Q: What chemical problem does this site on a type II toxin-antitoxin system RelE/ParE family toxin pose for a nanobody?

A: It mixes exposed hydrophobic side chains with charges of both signs, so a binder must cover greasy patches while giving hydrogen-bond partners to the polar groups it buries. All structures and binding effects discussed here are computed, not measured.

Q: These are the sequences, numbered sequentially along each chain rather than by an antibody scheme.

Target: MICLSDFMAYSLKYNEKAKQEIKKHCKKNKEMEKVIRRKLRQIIENPFYFKPLRKPMQNLRRVHILKSFVLVYSIQEKDKTVTVELFKHHDEVYKF

Starting nanobody: EVQLVESGGGLVQAGGSLRLSCVASGIDLGYNLMAWYRQPPGNERDWVATILSVNTDYADSVKGRFTVSRDNAKNTLYLQMNSLEPEDTATYYCWDYFNKIWGQGTLVTVSS

Predicted structure:
């Protein structure tokens, strides 16, 4: 029979400040909105694809947005939920 | 300017409990990656716990005994330490990962 449960995407939640920051930057930059939407789709389809942060933060993952911003998220595997925890310019996060 | 000030350290018997505080200024603790580290006498600083939003993680040696939390109204990070053991003796520091700022530390001594 059917294995549709194998194709279910994760649900998406936001830290409220991260949501506000994303909204603010996307209002000023439509290309950023397109990129974020594409990346979020990739994340909920496979949350383990993007690179984890270094120890001791390896339970968090990061995605670069337009080279200069970082989106950090966590995975709640028990609930099949991805939480967007942070959206900041990469100079404010981890200088690499 | 970001500043972190730890307090709450002291002498405690093995099996006891202690709550450490880290008062922050210049940052929003609710939107920052924070950690507790500790430095046992004569050793390097060891990671204890991290918190970002509601996401927390702990070193194996403290899981189930230590709890990190925060009070956003007081802009204060806490470390609740239960079932303390002599090997928990250390100077405890809070760390702001993004700004790369340490507090000055608070000494915890656990006697047998």
């Amino acid at each position: 029979m059917i294995c549709l449960s194998d194709f279910m995407a994760y649900s998406l939640k936001y830290n409220e400040k991260a949501k506000q920051e994303i909204k603010k930057h996307c209002k000023k930059n439509k290309e950023m909105e397109k990129v974020i939407r594409r990346k979020l789709r990739q994340i909920i389809e496979n949350p383990f694809y993007f690179k984890p942060l270094r120890k001791p933060m390896q339970n968090l993952r990061r995605v670069h947005i337009l080279k200069s911003f970082v989106l950090v998220y966590s995975i709640q595997e028990k609930d099949k939920t991805v939480t967007v925890e942070l959206f900041k310019h990469h100079d404010e996060v981890y200088k690499f | 300017e970001v500043q972190l000030v730890e307090s709450g350290g002291g002498l405690v018997q093995a099996g006891g409990s202690l709550r450490l505080s880290c008062v922050a200024s210049g940052i929003d603790l609710g939107y920052n990656l924070m950690a507790w580290y500790r430095q046992p006498p004569g050793n390097e600083r060891d990671w204890v716990a991290t918190i970002l939003s509601v996401n927390t993680d702990y070193a194996d040696s403290v899981k189930g005994r230590f709890t990190v939390s925060r009070d956003n109204a007081k802009n204060t990070l806490y470390l609740q330490m239960n079932s303390l053991e002599p090997e928990d003796t250390a100077t405890y520091y809070c760390w702001d990962y993004f700004n790369k700022i340490w507090g000055q530390g608070t000494l915890v001594t656990v006697s047998s």

Taking the starting nanobody as the parent sequence, what does Tyr31→Phe + Thr50→Val + Phe98→Tyr do?

A: In the binder's CDR1, Tyr31 lies against target Lys17, Ala18 and Leu86 and hydrogen-bonds to the Phe87 backbone. Thr50 in CDR2 grazes target Pro56, and Phe98 in CDR3 meets Leu86, Lys88 and Val93. The variant is disfavored by the calculation. No reliable pose emerges, though losing Tyr31's hydrogen-bonding hydroxyl may contribute.

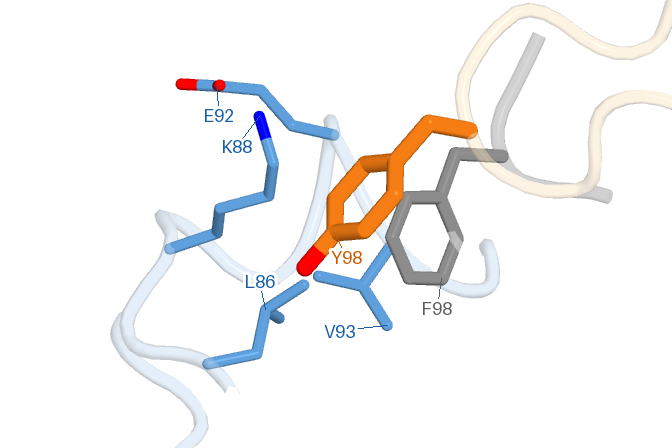
Phe98→Tyr overlaid on the parent pose near target Leu86, Lys88 and Val93, with old side chains gray, new ones orange and target residues blue. Here and below, any dashes link polar atoms that lie close in one sampled model; the discussion ignores those that don't recur across predictions.

Q: What about Ser53→Asn?

A: Ser53 in CDR2 hydrogen-bonds to target Asn15 and Glu85. The substitution is expected to enhance affinity, and the variant becomes the parent sequence. Asn53 bonds to both the side chain and backbone of Glu85, probably because its longer amide reaches further along that strand.

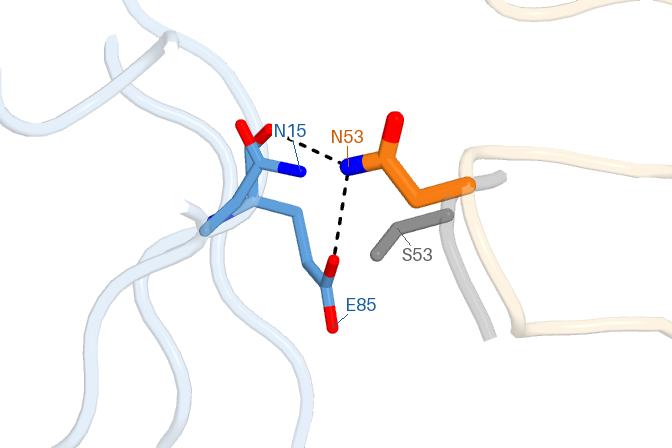
Ser53→Asn beside target Asn15 and Glu85.

Q: And Asn53→Ser + Val54→Gly + Tyr97→Met?

A: Asn53 holds target Glu85, Val54 has no lasting contact, and Tyr97 in CDR3 rests on target Leu53 and Met57. The calculation strongly disfavors this variant. Ser53 gives up the backbone bond and Met97 keeps only Met57, while glycine may also loosen CDR2.

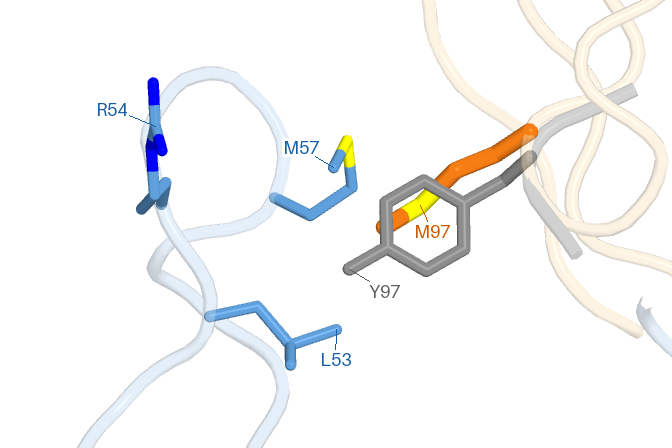
Tyr97→Met near target Leu53, Arg54 and Met57.

Q: How does Tyr97→Gln + Phe98→Pro fare?

A: Tyr97 covers target Leu53 and Met57, and Phe98 covers Val70, Leu86 and Val93. The pair is expected to reduce affinity sharply. The pose shifts, Gln97 moves to target Tyr94 and Phe96, and Pro98 makes only glancing contact. Removing both rings probably leaves the hydrophobic surface poorly covered.

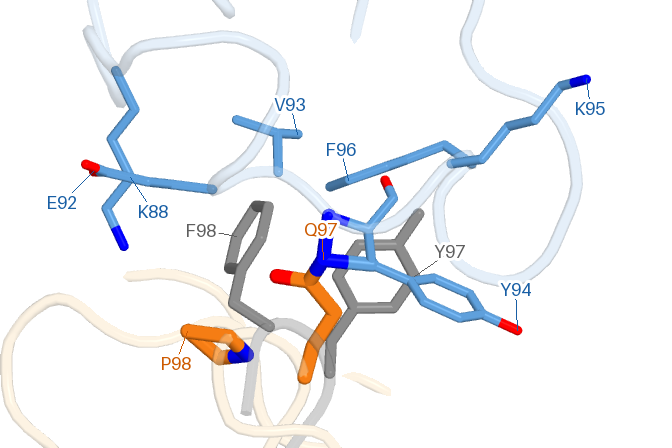
Tyr97→Gln + Phe98→Pro near target Val93, Tyr94 and Phe96, with the parent overlaid on the new pose.

Q: What of Asn53→Ser + Tyr97→Met + Phe98→Gly?

A: These replace the amide bonded to target Glu85 and the same two rings. The variant is heavily disfavored by the calculation. Ser53 loses the backbone bond, Met97 misses target Leu53, and Gly98 has no side chain to cover Leu86. Each loss could contribute.

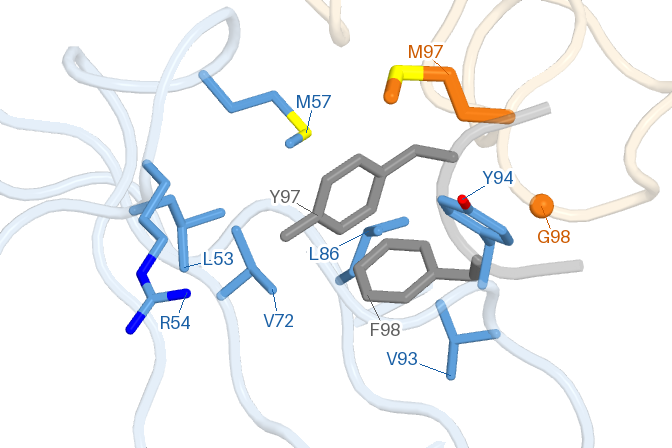
Phe98→Gly and Tyr97→Met near target Leu53, Met57, Leu86 and Val93.

Q: And Asn53→Ser + Tyr97→Phe?

A: Again the old residues engage target Glu85, Leu53 and Met57. This variant is expected to reduce affinity. In a shifted pose, Phe97 meets target Pro56, Met57 and Phe96, while Ser53 lacks the Glu85 backbone bond. Since asparagine beats serine in the single substitution, that reversal is the likelier cause.

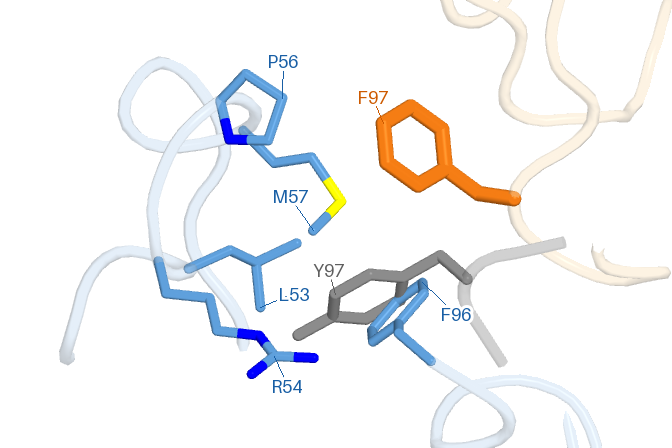
Tyr97→Phe near target Pro56, Met57 and Phe96.

Q: What happens with Asn53→His + Asn55→Arg?

A: Both CDR2 asparagines hydrogen-bond to target Glu85, and Asn55 also touches Leu60. Expected affinity is about unchanged, so the parent sequence stays. His53 bonds to target Asn15 and the Glu85 backbone. Arg55 forms a salt bridge with Glu85 and bonds to Ser74, Gln76 and Thr83. These contacts do not explain the lack of gain.

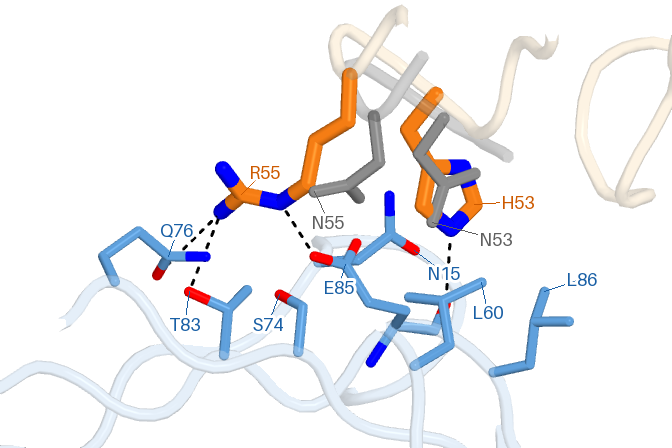
Asn55→Arg and Asn53→His near target Asn15, Ser74, Gln76, Thr83 and Glu85.

Q: What about Tyr97→Phe + Phe98→Pro + Lys100→Asn?

A: The two rings cover the patch around target Met57 and Leu86, and Lys100 touches target Tyr94, close to the like charge of Arg54. The calculation disfavors this by a wide margin. The pose shifts, Phe97 moves toward target Leu86, and binder Tyr31 loses Lys17 and Ala18. Proline may be distorting CDR3.

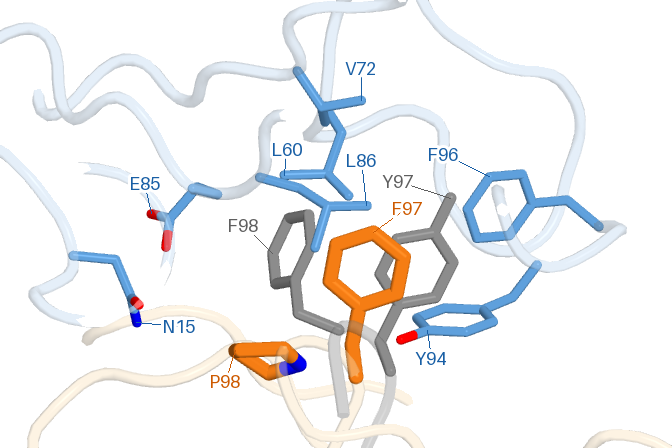
Tyr97→Phe and Phe98→Pro near target Leu60, Leu86 and Tyr94, with the parent overlaid on the new pose.

Q: And Leu33→Tyr + Tyr97→Trp + Phe98→Leu?

A: Leu33 in CDR1 shares target Met57 with Tyr97, while Phe98 meets Leu86 and Val93. A large reduction in affinity is expected. The complex cannot be modelled with confidence, so crowding around Met57 by two larger side chains is only a guess.

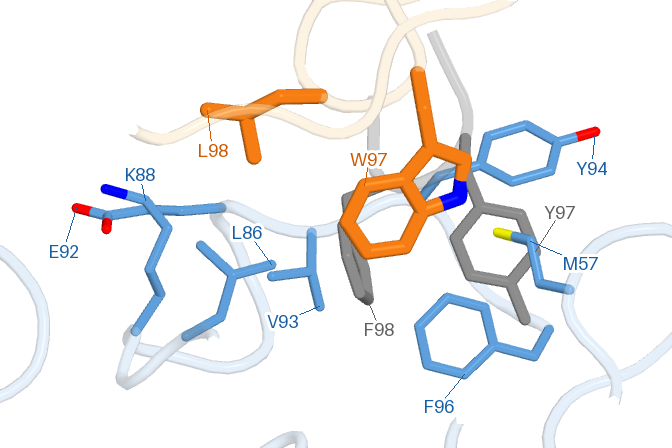
Tyr97→Trp and Phe98→Leu near target Met57, Leu86 and Val93.

Q: How does Asn53→Asp + Phe98→Tyr + Asn99→Val do?

A: Asn53 bonds to target Glu85, Phe98 lies against Leu86, and Asn99 pairs backbone to backbone with target Val93. The variant is strongly disfavored by the calculation and has no dependable pose. Aspartate may be repelled by Glu85, although nothing isolates that effect.

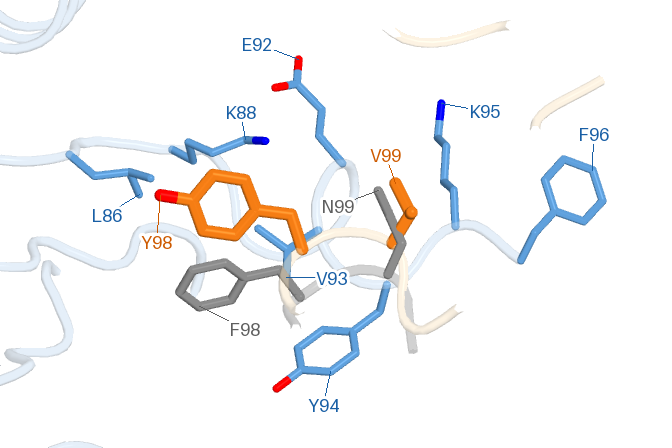
Phe98→Tyr and Asn99→Val overlaid on the parent pose near target Leu86, Glu92 and Val93.

Q: What of Leu33→Phe + Leu52→Phe + Ile101→Leu?

A: Leu33 touches target Met57, Leu52 touches Leu60 and Glu85, and Ile101 touches Phe96. Together the substitutions are expected to reduce affinity. The new rings reach more hydrophobic surface, including target Leu86, but Leu101 loses its contact and binder Asn53 loses its backbone bond. The added bulk may displace CDR2.

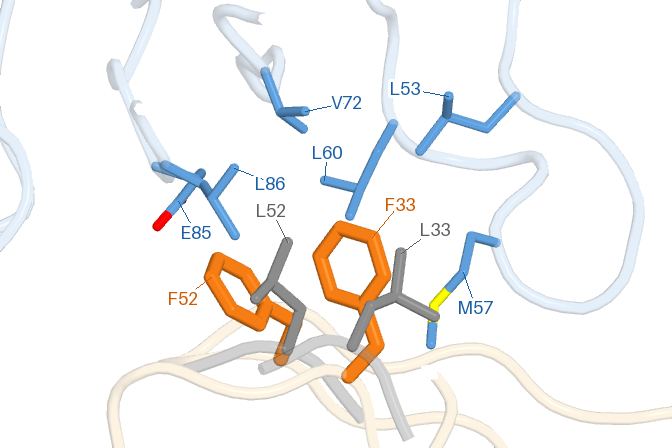
Leu33→Phe and Leu52→Phe near target Met57, Leu60, Glu85 and Leu86.

Q: And Tyr31→Asp alone?

A: Tyr31 spans target Lys17, Ala18, Glu21, Leu86 and Lys88 and bonds to the Phe87 backbone. The calculation disfavors the substitution. Asp31 retains only Lys17, suggesting that a negative charge near these lysines cannot replace the ring's reach.

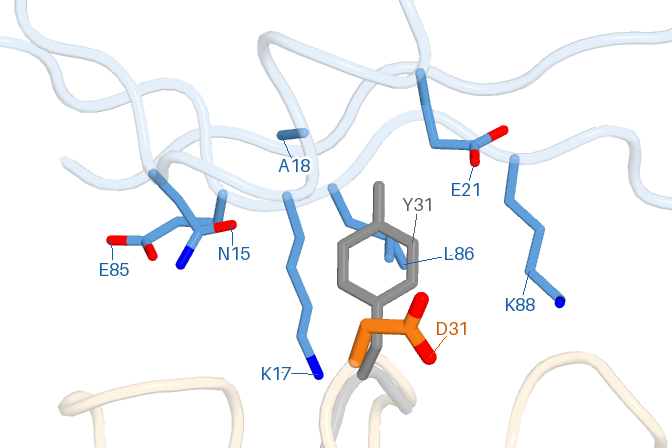
Tyr31→Asp near target Lys17, Ala18, Glu21, Leu86 and Lys88.

Q: What about Leu33→Tyr + Leu52→Ser + Tyr97→Phe?

A: Leu33 and Tyr97 meet at target Met57, and Leu52 lies against Leu60 and Glu85. Affinity is expected to be greatly reduced. The pose is too uncertain to interpret, though serine would offer Leu60 little hydrophobic cover.

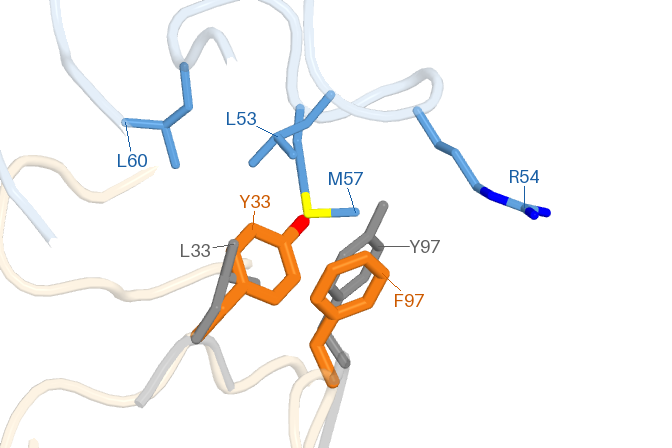
Tyr97→Phe and Leu33→Tyr overlaid on the parent pose near target Leu53, Met57 and Leu60.

Q: What does Asn55→Arg + Asp57→Arg do?

A: Asn55 contacts target Leu60 and Glu85, and Asp57 hydrogen-bonds to Asn59. This pair is favored by the calculation and is carried forward. Arg55 forms a salt bridge with Glu85 and bonds to Ser74, Gln76 and Thr83, while Arg57 reaches the target's Pro56 backbone. Long hydrogen-bond donors seem to suit this polar area, but Arg55 brings no gain alongside His53, so it cannot take sole credit.

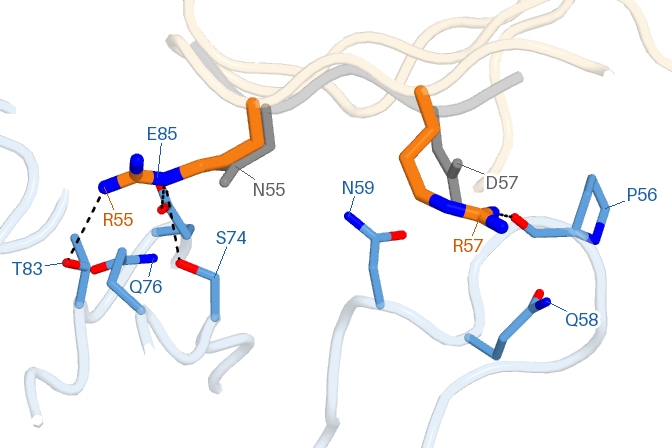
Asn55→Arg + Asp57→Arg near target Pro56, Asn59, Gln76, Thr83 and Glu85.

Q: And Trp95→Gln + Tyr97→Phe + Lys100→Asn?

A: Trp95 has no stable target contact, Tyr97 rests on target Leu53 and Met57, and Lys100 now touches Phe96. The variant is expected to enhance affinity and becomes the parent sequence. Phe97 lies against target Arg54 and Met57, Asn100 meets Tyr94, and Gln95 makes no steady contact. Removing a positive charge near Arg54 may help, but Phe97 and Asn100 also occur in disfavored variants, so context matters.

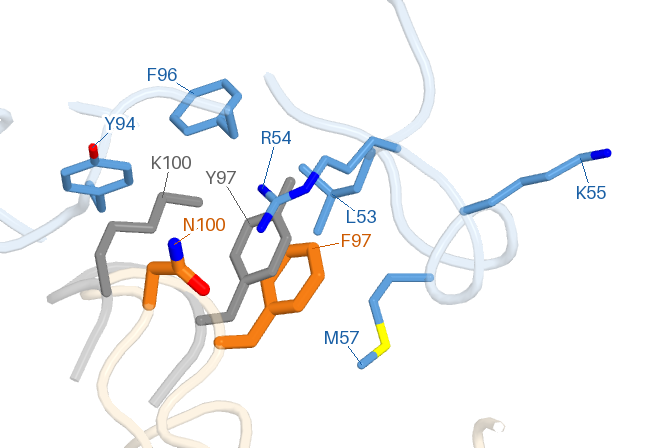
Tyr97→Phe and Lys100→Asn near target Arg54, Met57, Tyr94 and Phe96.

Q: How about Tyr31→Thr?

A: Tyr31 still contacts target Lys17, Ala18, Leu86, Lys88 and the Phe87 backbone. The substitution is strongly disfavored by the calculation. Thr31 touches only Lys17. Like aspartate, it is probably too short to bridge the target's helix and strand.

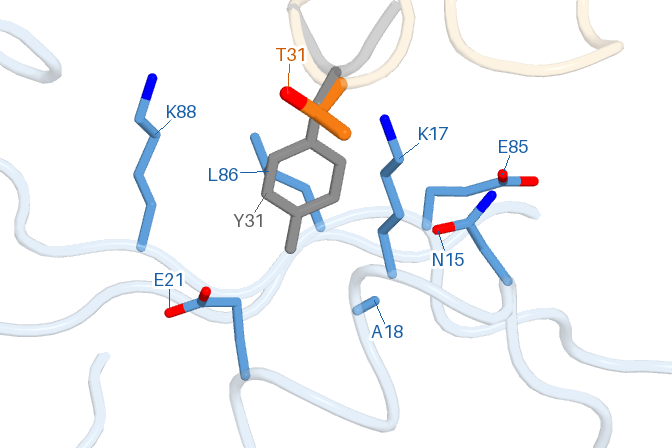
Tyr31→Thr near target Lys17, Ala18, Leu86 and Lys88.

Q: What of Thr56→Ile + Phe98→Asn + Asn99→Arg?

A: Thr56 makes no lasting contact. Phe98 touches target Leu53, Leu86, Val93 and Phe96 and pairs with the Tyr94 backbone, while Asn99 brushes Glu92 and Tyr94. The calculation favors this variant, making it the parent sequence. Asn98 keeps Val93, Phe96 and the backbone bond, Ile56 has no steady partner, and Arg99 lies against Glu92. Charge attraction there may help, but the contacts explain the gain poorly, especially as binder Asp28 loses its salt bridge to target Lys17.

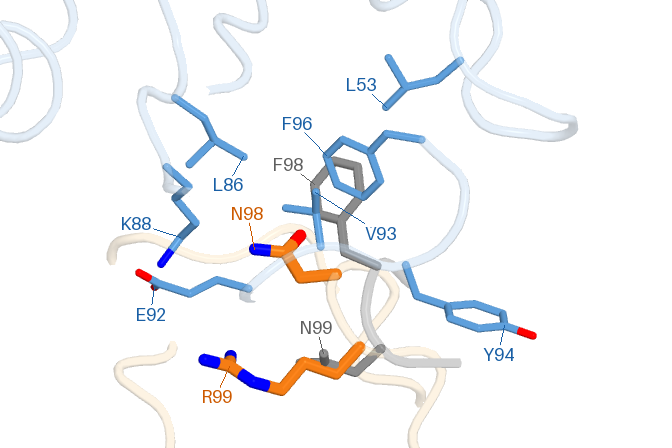
Phe98→Asn and Asn99→Arg near target Glu92, Val93, Tyr94 and Phe96.

Q: And Arg57→Thr + Phe97→Ser + Arg99→His?

A: Arg57 bonds to target Pro56 and Asn59, Phe97 touches Arg54, Met57 and Phe96, and Arg99 meets Glu92. The calculation has no real preference, so the parent sequence stands. Thr57 loses the hydrogen bonds and Ser97 makes only faint contact. His99 bonds to Glu92 and binder Asn32 to target Lys88, which may compensate.

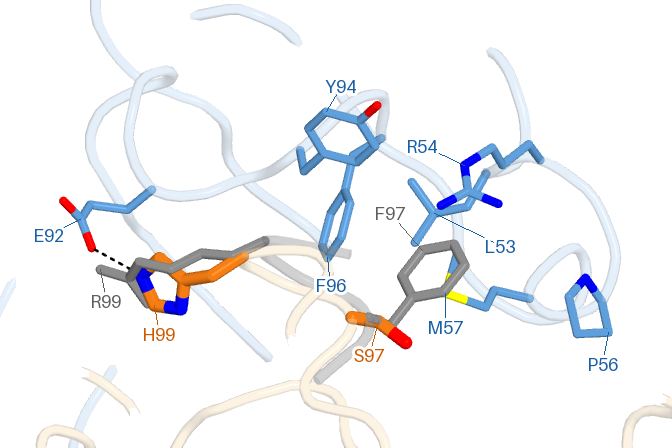
Arg57→Thr's companion substitutions Phe97→Ser and Arg99→His near target Met57, Glu92 and Phe96.

Q: Which design is best overall?

A: It carries Ser53→Asn + Asn55→Arg + Thr56→Ile + Asp57→Arg + Trp95→Gln + Tyr97→Phe + Phe98→Asn + Asn99→Arg + Lys100→Asn. It is strongly favored over the start by the calculation, with a confidently modelled interface.

Final nanobody: EVQLVESGGGLVQAGGSLRLSCVASGIDLGYNLMAWYRQPPGNERDWVATILNVRIRYADSVKGRFTVSRDNAKNTLYLQMNSLEPEDTATYYCQDFNRNIWGQGTLVTVSS

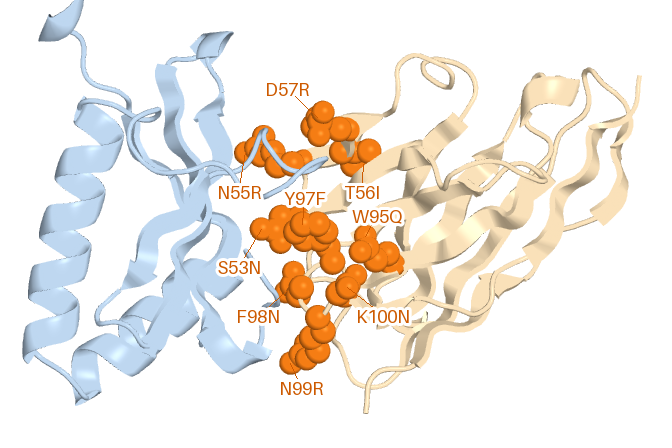
The final complex, with the target pale blue, the binder pale orange and side chains that differ from the start as orange spheres.

Q: What does this target want from a binder?

A: The predictions favor tyrosine at binder position 31, spanning target Lys17 to Leu86 and bonding to the Phe87 backbone. Around target Glu85 they favor hydrogen-bond donors: asparagine at 53, with arginine at 55 accompanied by arginine at 57 near Pro56 and Asn59. Binder Leu33 and Leu52 cover target Met57 and Leu60.

CDR3 allows more freedom. The favored combination has phenylalanine at 97, asparagine at 98 pairing with the target's Tyr94 backbone, arginine at 99 near Glu92 and neutral asparagine at 100, though neither original ring is indispensable.

The predictions argue against short side chains at 31 and serine at 53. Less certainly, since they appear only in combinations, they disfavor aspartate at 53, aromatic rings at 33, replacing Leu52, and proline or glycine at 98.